Mutating an antibody Fv against a Hyphomonas DUF6265 protein

The starting design was an antibody Fv lying across the strands and adjoining loops of a DUF6265 domain-containing protein from Hyphomonas sp. All structures and outcomes here are a model's predictions, and none has been tested experimentally.

Target sequence: MARLAAGLAALAAACSTTPEAAPAHPLGWLSGCWESEAGDYREIWSAPDHGYLFGYALALKEGAPVFFEQMRIDSGEMFVLSAYPAGKGPFPFPEYSVTGTSVVFANPDHDYPQMIAYAREGDRMSAAISLADGSKEQNFALRRCAG

Starting design: VH: QVQLQQSGAELVKPGASVKLSCKASGYFSEFTRFYWVKQRPGQGLEWIGEIFLVFGTTNFNEKFKSKATLTVDKSSSTAYMQLSSLTSEDSAVYYCTRIFASDYWGQGTLVTVSA VL: DIQMTQSPASLSVSVGETVTITCRASENIYNRLAWYQQKQGKSPQLLVYAASRLADGVPSRFSGSGSGTQYSLKINSLQSEDFGSYYCQHSYGDISTFGGGTKLEIK

The two are predicted to dock like this:
Amino acid sequence: MARLAAGLAALAAACSTTPEAAPAHPLGWLSGCWESEAGDYREIWSAPDHGYLFGYALALKEGAPVFFEQMRIDSGEMFVLSAYPAGKGPFPFPEYSVTGTSVVFANPDHDYPQMIAYAREGDRMSAAISLADGSKEQNFALRRCAG
Amino acid sequence: QVQLQQSGAELVKPGASVKLSCKASGYFSEFTRFYWVKQRPGQGLEWIGEIFLVFGTTNFNEKFKSKATLTVDKSSSTAYMQLSSLTSEDSAVYYCTRIFASDYWGQGTLVTVSA
Amino acid sequence: DIQMTQSPASLSVSVGETVTITCRASENIYNRLAWYQQKQGKSPQLLVYAASRLADGVPSRFSGSGSGTQYSLKINSLQSEDFGSYYCQHSYGDISTFGGGTKLEIK
Repeated sequence: MARLAAGLAALAAACSTTPEAAPAHPLGWLSGCWESEAGDYREIWSAPDHGYLFGYALALKEGAPVFFEQMRIDSGEMFVLSAYPAGKGPFPFPEYSVTGTSVVFANPDHDYPQMIAYAREGDRMSAAISLADGSKEQNFALRRCAG
Repeated sequence: QVQLQQSGAELVKPGASVKLSCKASGYFSEFTRFYWVKQRPGQGLEWIGEIFLVFGTTNFNEKFKSKATLTVDKSSSTAYMQLSSLTSEDSAVYYCTRIFASDYWGQGTLVTVSA
Repeated sequence: DIQMTQSPASLSVSVGETVTITCRASENIYNRLAWYQQKQGKSPQLLVYAASRLADGVPSRFSGSGSGTQYSLKINSLQSEDFGSYYCQHSYGDISTFGGGTKLEIK
């Protein structure tokens, strides 16, 4: 009886002594499922995995897919977003800036877009694409996917 | 090409407030960040704070939290910084900076606080 | 807040010399470091961003390097137009800070 009680206490103590977790990935806030209010655009990002984030976007019209894109973020010295619109690519967009809740990727040598940006506030995500000077901007107001 | 035009020099008395402006020409992305930098005569650069338009959020160096207020008028593409309760320590050149896919600095605004 | 310690505070050198200016961050800033040049009476001008990338129009005699907490700006074969003040700035996280500056003077 006493040996069994001591064994249970030792197991509970062992479970409470986990090592300190590694620092969170600076873009971990991007992960999850994000959708437009109208439900016609969805963008999904994996949790960071060994320095990679994988994602895809899907645009719908009347419930049918009309466009898809795959993406990967690499975490070298700087982040680089590689875009694969409709499976073509990669089109690389090196990080221009990053904060605790936002990131801007830019490639001024690309035709369009030249900028890809994300920013998060709580359960809201804002995304945009544009030319490097900010013209021809398209904005995407996103929220966590339902259910 | 984006250019930043800052408002003219200010001569103000201690205890007053001043509102500095920074007008951006060209296109005005919602992902634009404006931040402000202080430079006292013969001294280095101090980051004051920033405003990020997409959520209207601001971040400040703690030293300036009660000194500076940042706003943006999107319709005129103009960022503003108000400095309150001015003292001689606030006499400086103030720069605005715009960050997006490229980086631009305004020409600076001299503020002189004199009794 | 991340503190930036920049050295030297001033440097007296001749045209044609090579100089190195350093910045140390109080914690890892993951290469989110910029270098600026400021001529007297003028706005700062971006030289290097992302620790090692030259801004458009910056001569190749400027180079940035470093990682982690240690970063450097190198100017090879100094030209007369290179005299002035130099600043590093980190942009990691929500708060940014500048180094104390380096005044580069003609000898």

Binder residues carry H: or L: for the heavy or light chain, and unprefixed residues belong to the target. Numbering is sequential along each chain. H:F31 rested on the strands at A117–A119 and S126–A128, H:F55 lay over A119–E121, and H:F100 met M115, D133 and G134. On the light side, L:R32 formed a salt bridge with E95. Each step was made on the best design so far, called the reference, and compared with it.

Step 1 combined H:R98Y and L:S91V, and was predicted to be tolerated. In CDR-H3, the arginine had only grazed D133, and tyrosine found no lasting contact. In CDR-L3, valine brushed V98 as lightly as serine had. Little was at stake at either site, and the reference stayed.

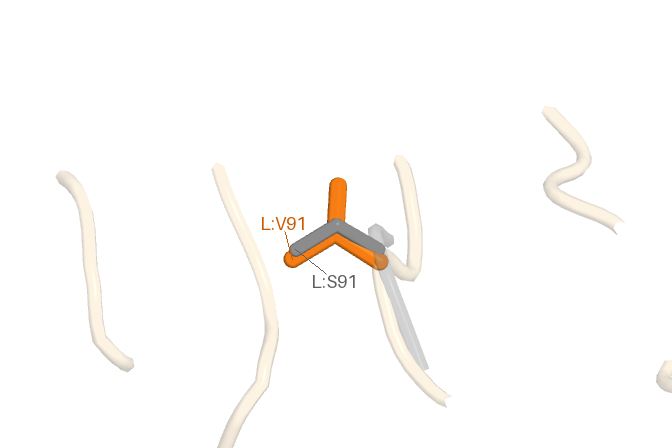
L:S91V, with no target residue near enough to draw; close-ups show old side chains in gray, new ones in orange and target residues in blue. Only one of the repeated predictions is pictured each time, with dashes for its possible hydrogen bonds; the description keeps to bonds found in a majority of the models.

Step 2 introduced H:F31H and H:F100Y, giving what was expected to be a stronger binder. Histidine kept most of the CDR-H1 packing and added a hydrogen bond to S126. Tyrosine in CDR-H3 held M115 and G134, traded D133 for V104, and hydrogen-bonded to S130. Polar rings plausibly suit a surface mixing small hydrophobic residues with serines, though neither mutation could be credited alone. Both entered the reference.

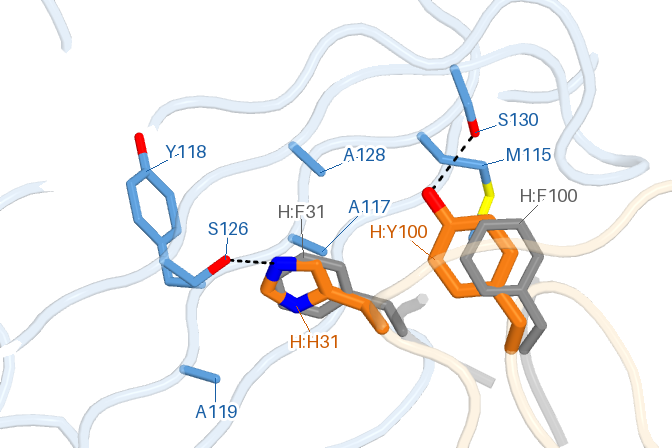
H:F31H and H:F100Y with target M115, A117–A119, S126, A128 and S130.

In step 3, H:A101G with L:G93Y was predicted to be advantageous. H:G101 gave up alanine's packing on M115 and A132 but made a backbone hydrogen bond to Y96. In CDR-L3, where glycine had skimmed V98–G100, tyrosine packed against P26, V98 and T99. Covering that largely nonpolar patch may have helped, and the pair was carried forward.

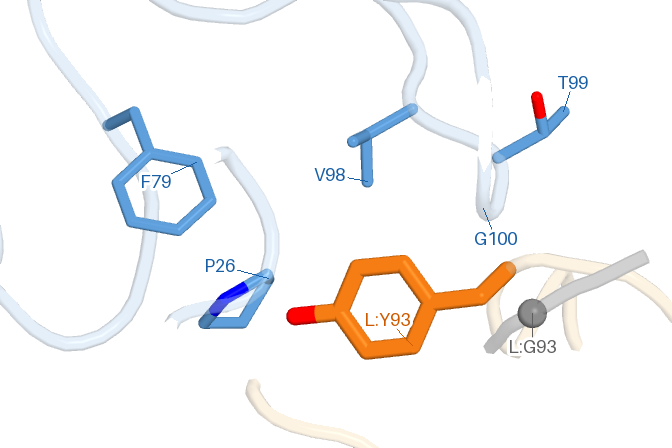
L:G93Y with target P26, F79, V98, T99 and G100.

Step 4 paired H:R33L with H:F55Y and was predicted to be severely damaging. Leucine in CDR-H1 hardly reached T99, on which arginine had packed. Tyrosine in CDR-H2 kept most of phenylalanine's contacts, losing R124 but hydrogen-bonding to the S126 backbone. These modest changes did not readily explain so large a drop. Neither mutation was kept.

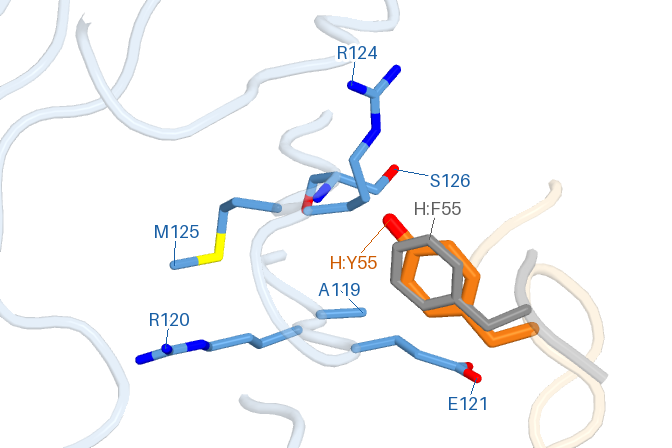
H:F55Y with target A119–E121 and R124–S126.

After step 5, H:S29F with L:Y93L, the design was expected to be a weaker binder. Phenylalanine in CDR-H1 exchanged serine's hydrogen bond to E137 for packing on A117, A128, S130 and E137, while H:E30 ended up near the like-charged E137. Leucine lost P26 and only skimmed V98–G100. Either site could have been responsible, and the reference stood.

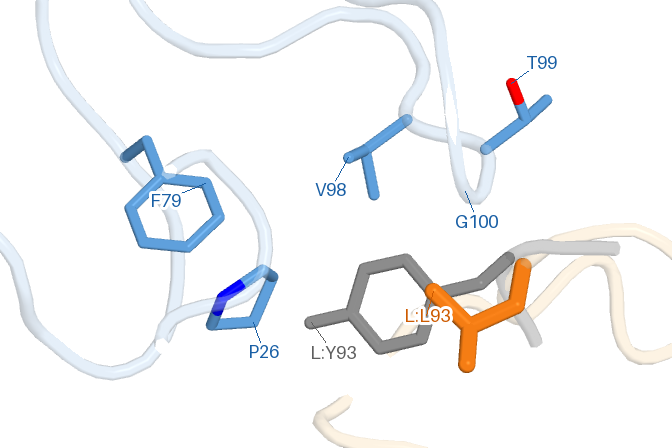
L:Y93L with target P26, F79, V98, T99 and G100.

Step 6 made the single mutation L:Y30K, which was predicted to be advantageous. The CDR-L1 tyrosine had scarcely met E77 and M78, whereas lysine packed on E77. No salt bridge appeared, but a positive charge probably suited this acidic loop. Elsewhere, H:F52 and H:I99 picked up packing and H:G101 lost its bond to Y96. The lysine joined the reference.

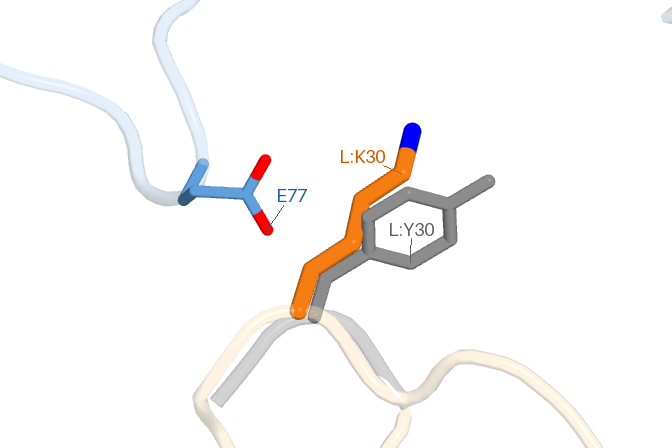
L:Y30K with target E77.

L:R32E, in step 7, was predicted to be highly damaging. This CDR-L1 arginine had bridged to E95, hydrogen-bonded to the E77 backbone and packed on M78 and V98. With glutamate, the model could not place the binder reliably, so no new contacts could be read. An acid between two target glutamates would presumably be repelled. The arginine stayed.

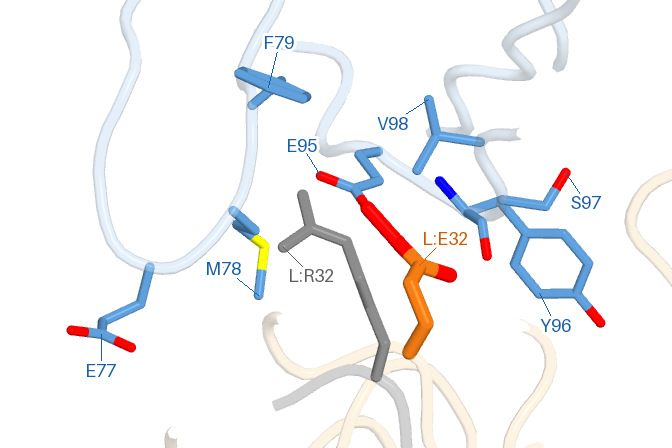
L:R32E with target E77–F79 and E95–V98.

Step 8 brought L:A50I and L:D94H, and a weaker binder was expected. Isoleucine in CDR-L2 extended alanine's M78 contact to E95 and Y96. Histidine in CDR-L3 replaced aspartate's hydrogen bond to the G100 backbone with packing there and a bond to T101. However, H:R33 switched its hydrogen bond from S97 to S102, and L:K30 left E77. The added bulk may have shifted the binder, and the pair was dropped.

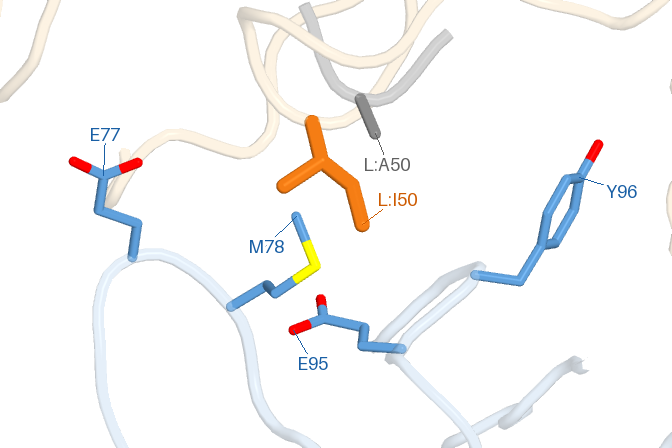
L:A50I with target E77, M78, E95 and Y96.

For step 9, H:Y100G with L:D94L, the prediction was heavily damaging. Glycine lost the ring's packing and its S130 bond, merely brushing M115 and A132. Leucine could not replace aspartate's bond to G100, and neighboring L:Y93 came away from P26 and V98. Weakening both CDR3 loops at once probably accounted for the loss. The reference was unchanged.

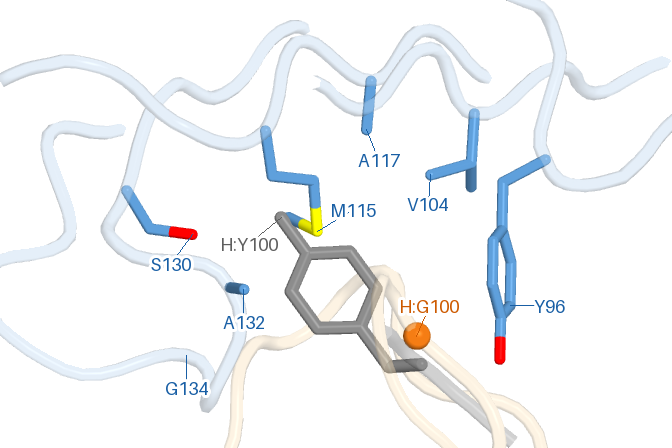
H:Y100G with target Y96, V104, M115, A117, S130, A132 and G134.

Step 10, H:F52L with L:N31K, yielded what was expected to be a stronger binder. Leucine in CDR-H2 loosened phenylalanine's packing on S102 and A119, while nearby H:V54 gained S126. In CDR-L1, lysine kept asparagine's M78 contact and added packing and a salt bridge with E77. That charge pair was a plausible cause, although it was not tested alone. Both mutations were adopted.

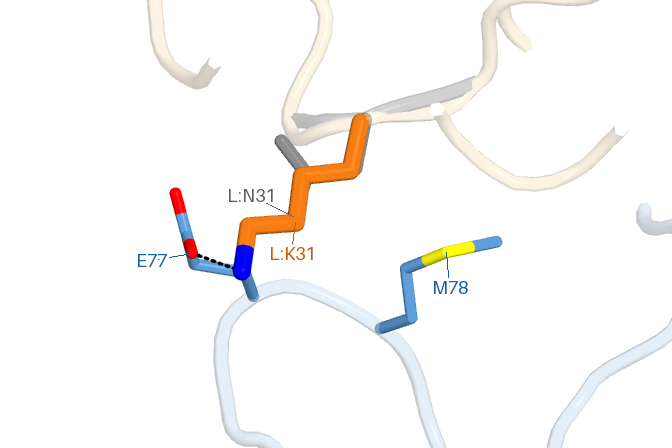
L:N31K with target E77 and M78.

The mutations of step 11, H:F55I and L:K31E, were predicted to be damaging. Phenylalanine had spanned A119–E121, R124 and S126, but isoleucine held only E121, and H:H31 lost its bond to S126. Glutamate still packed on E77 and M78 but put like charges together where the salt bridge had been. Both changes looked unfavorable, and neither was retained.

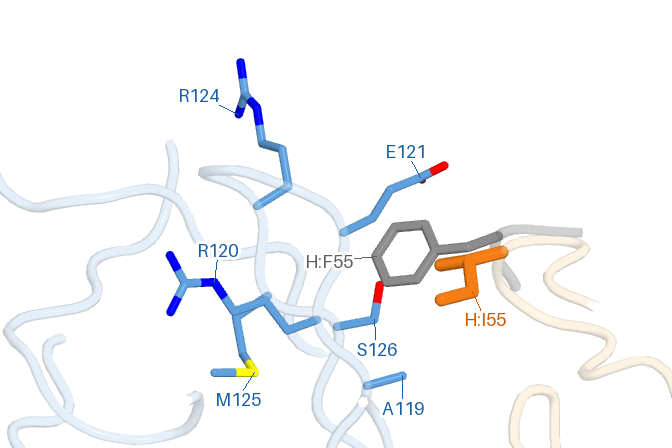
H:F55I with target A119–E121 and R124–S126.

With H:F55R and L:Y49F in step 12, the Fv was expected to be a weaker binder. Arginine packed on E121 and R124 and hydrogen-bonded to the R124 backbone and to S126, but abandoned A119 and R120. H:H31 again lost its S126 bond. At framework position L:49, phenylalanine packed on Y96 as tyrosine had, making the missing ring at H:55 the likelier cause. The reference held.

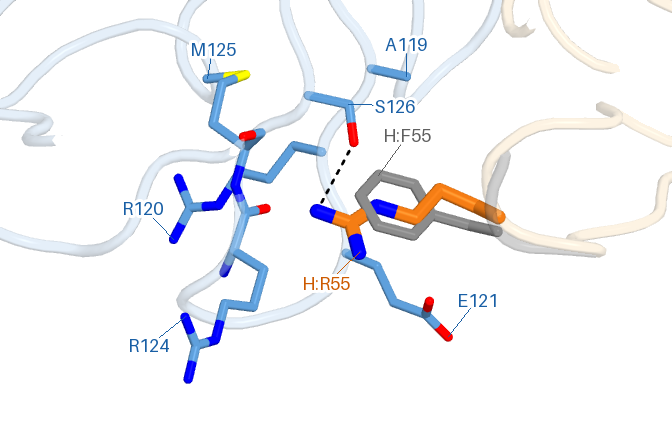
H:F55R with target A119–E121 and R124–S126.

Step 13 restored two starting residues through H:Y100F and H:G101A, and was predicted to be tolerated. Phenylalanine kept V104 and M115 but lost G134 and the S130 bond. Alanine, replacing a glycine with only faint contacts, packed on M115 and A132 and made a backbone bond to Y96. Either the changes offset each other or the hydroxyl mattered little. The reference remained.

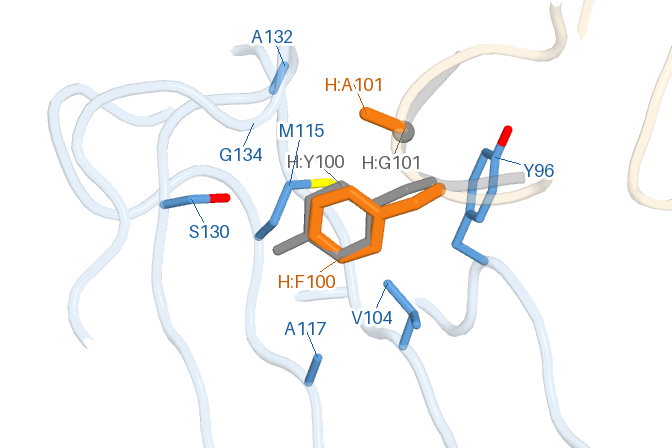
H:Y100F and H:G101A with target Y96, V104, M115, A117, S130, A132 and G134.

In step 14, H:F55Y with L:Y49S was predicted to be tolerated and did not displace the reference. Tyrosine preserved all of phenylalanine's packing and bonded to the S126 backbone. Serine lost contact with Y96, which H:I99 picked up. This pointed to H:R33L as the likelier source of the drop in step 4, although the backgrounds differed.

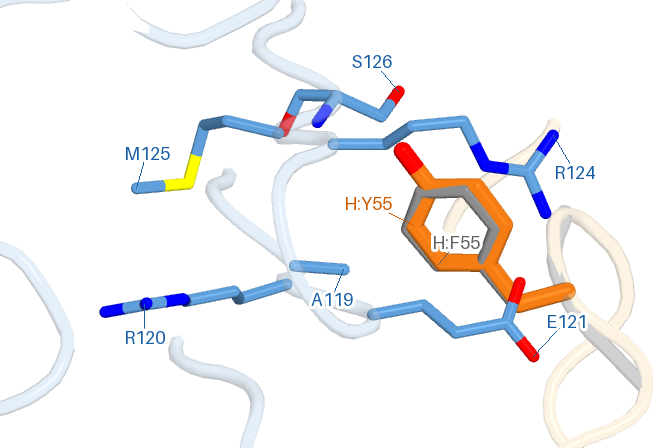
H:F55Y with target A119–E121 and R124–S126.

The best design overall came from step 10 and carried H:F31H, H:F52L, H:F100Y, H:A101G, L:Y30K, L:N31K and L:G93Y. It had a confidently modelled interface and was expected to be a much stronger binder than the start.

Final design: VH: QVQLQQSGAELVKPGASVKLSCKASGYFSEHTRFYWVKQRPGQGLEWIGEILLVFGTTNFNEKFKSKATLTVDKSSSTAYMQLSSLTSEDSAVYYCTRIYGSDYWGQGTLVTVSA VL: DIQMTQSPASLSVSVGETVTITCRASENIKKRLAWYQQKQGKSPQLLVYAASRLADGVPSRFSGSGSGTQYSLKINSLQSEDFGSYYCQHSYYDISTFGGGTKLEIK

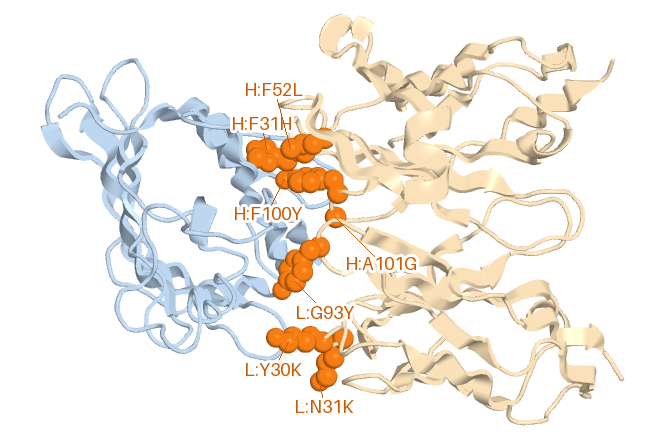
The final complex, with the target pale blue, the binder pale orange and side chains that differ from the start as orange spheres.

For this target, the predictions favored positive charge in CDR-L1 facing E77 and E95, with the clearest evidence for lysine at L:30 and arginine at L:32, and support for lysine at L:31. They also favored rings on the strands: histidine at H:31 by S126, phenylalanine or tyrosine at H:55 over A119–E121 and at H:100 over V104 and M115, and tyrosine at L:93 against P26 and V98. On evidence from paired mutations only, H:S29, H:R33, L:A50 and L:D94 seemed worth keeping. The predictions argued against acids at L:31 or L:32, against nonaromatic replacements for those rings, and against adding bulk simply to gain contacts.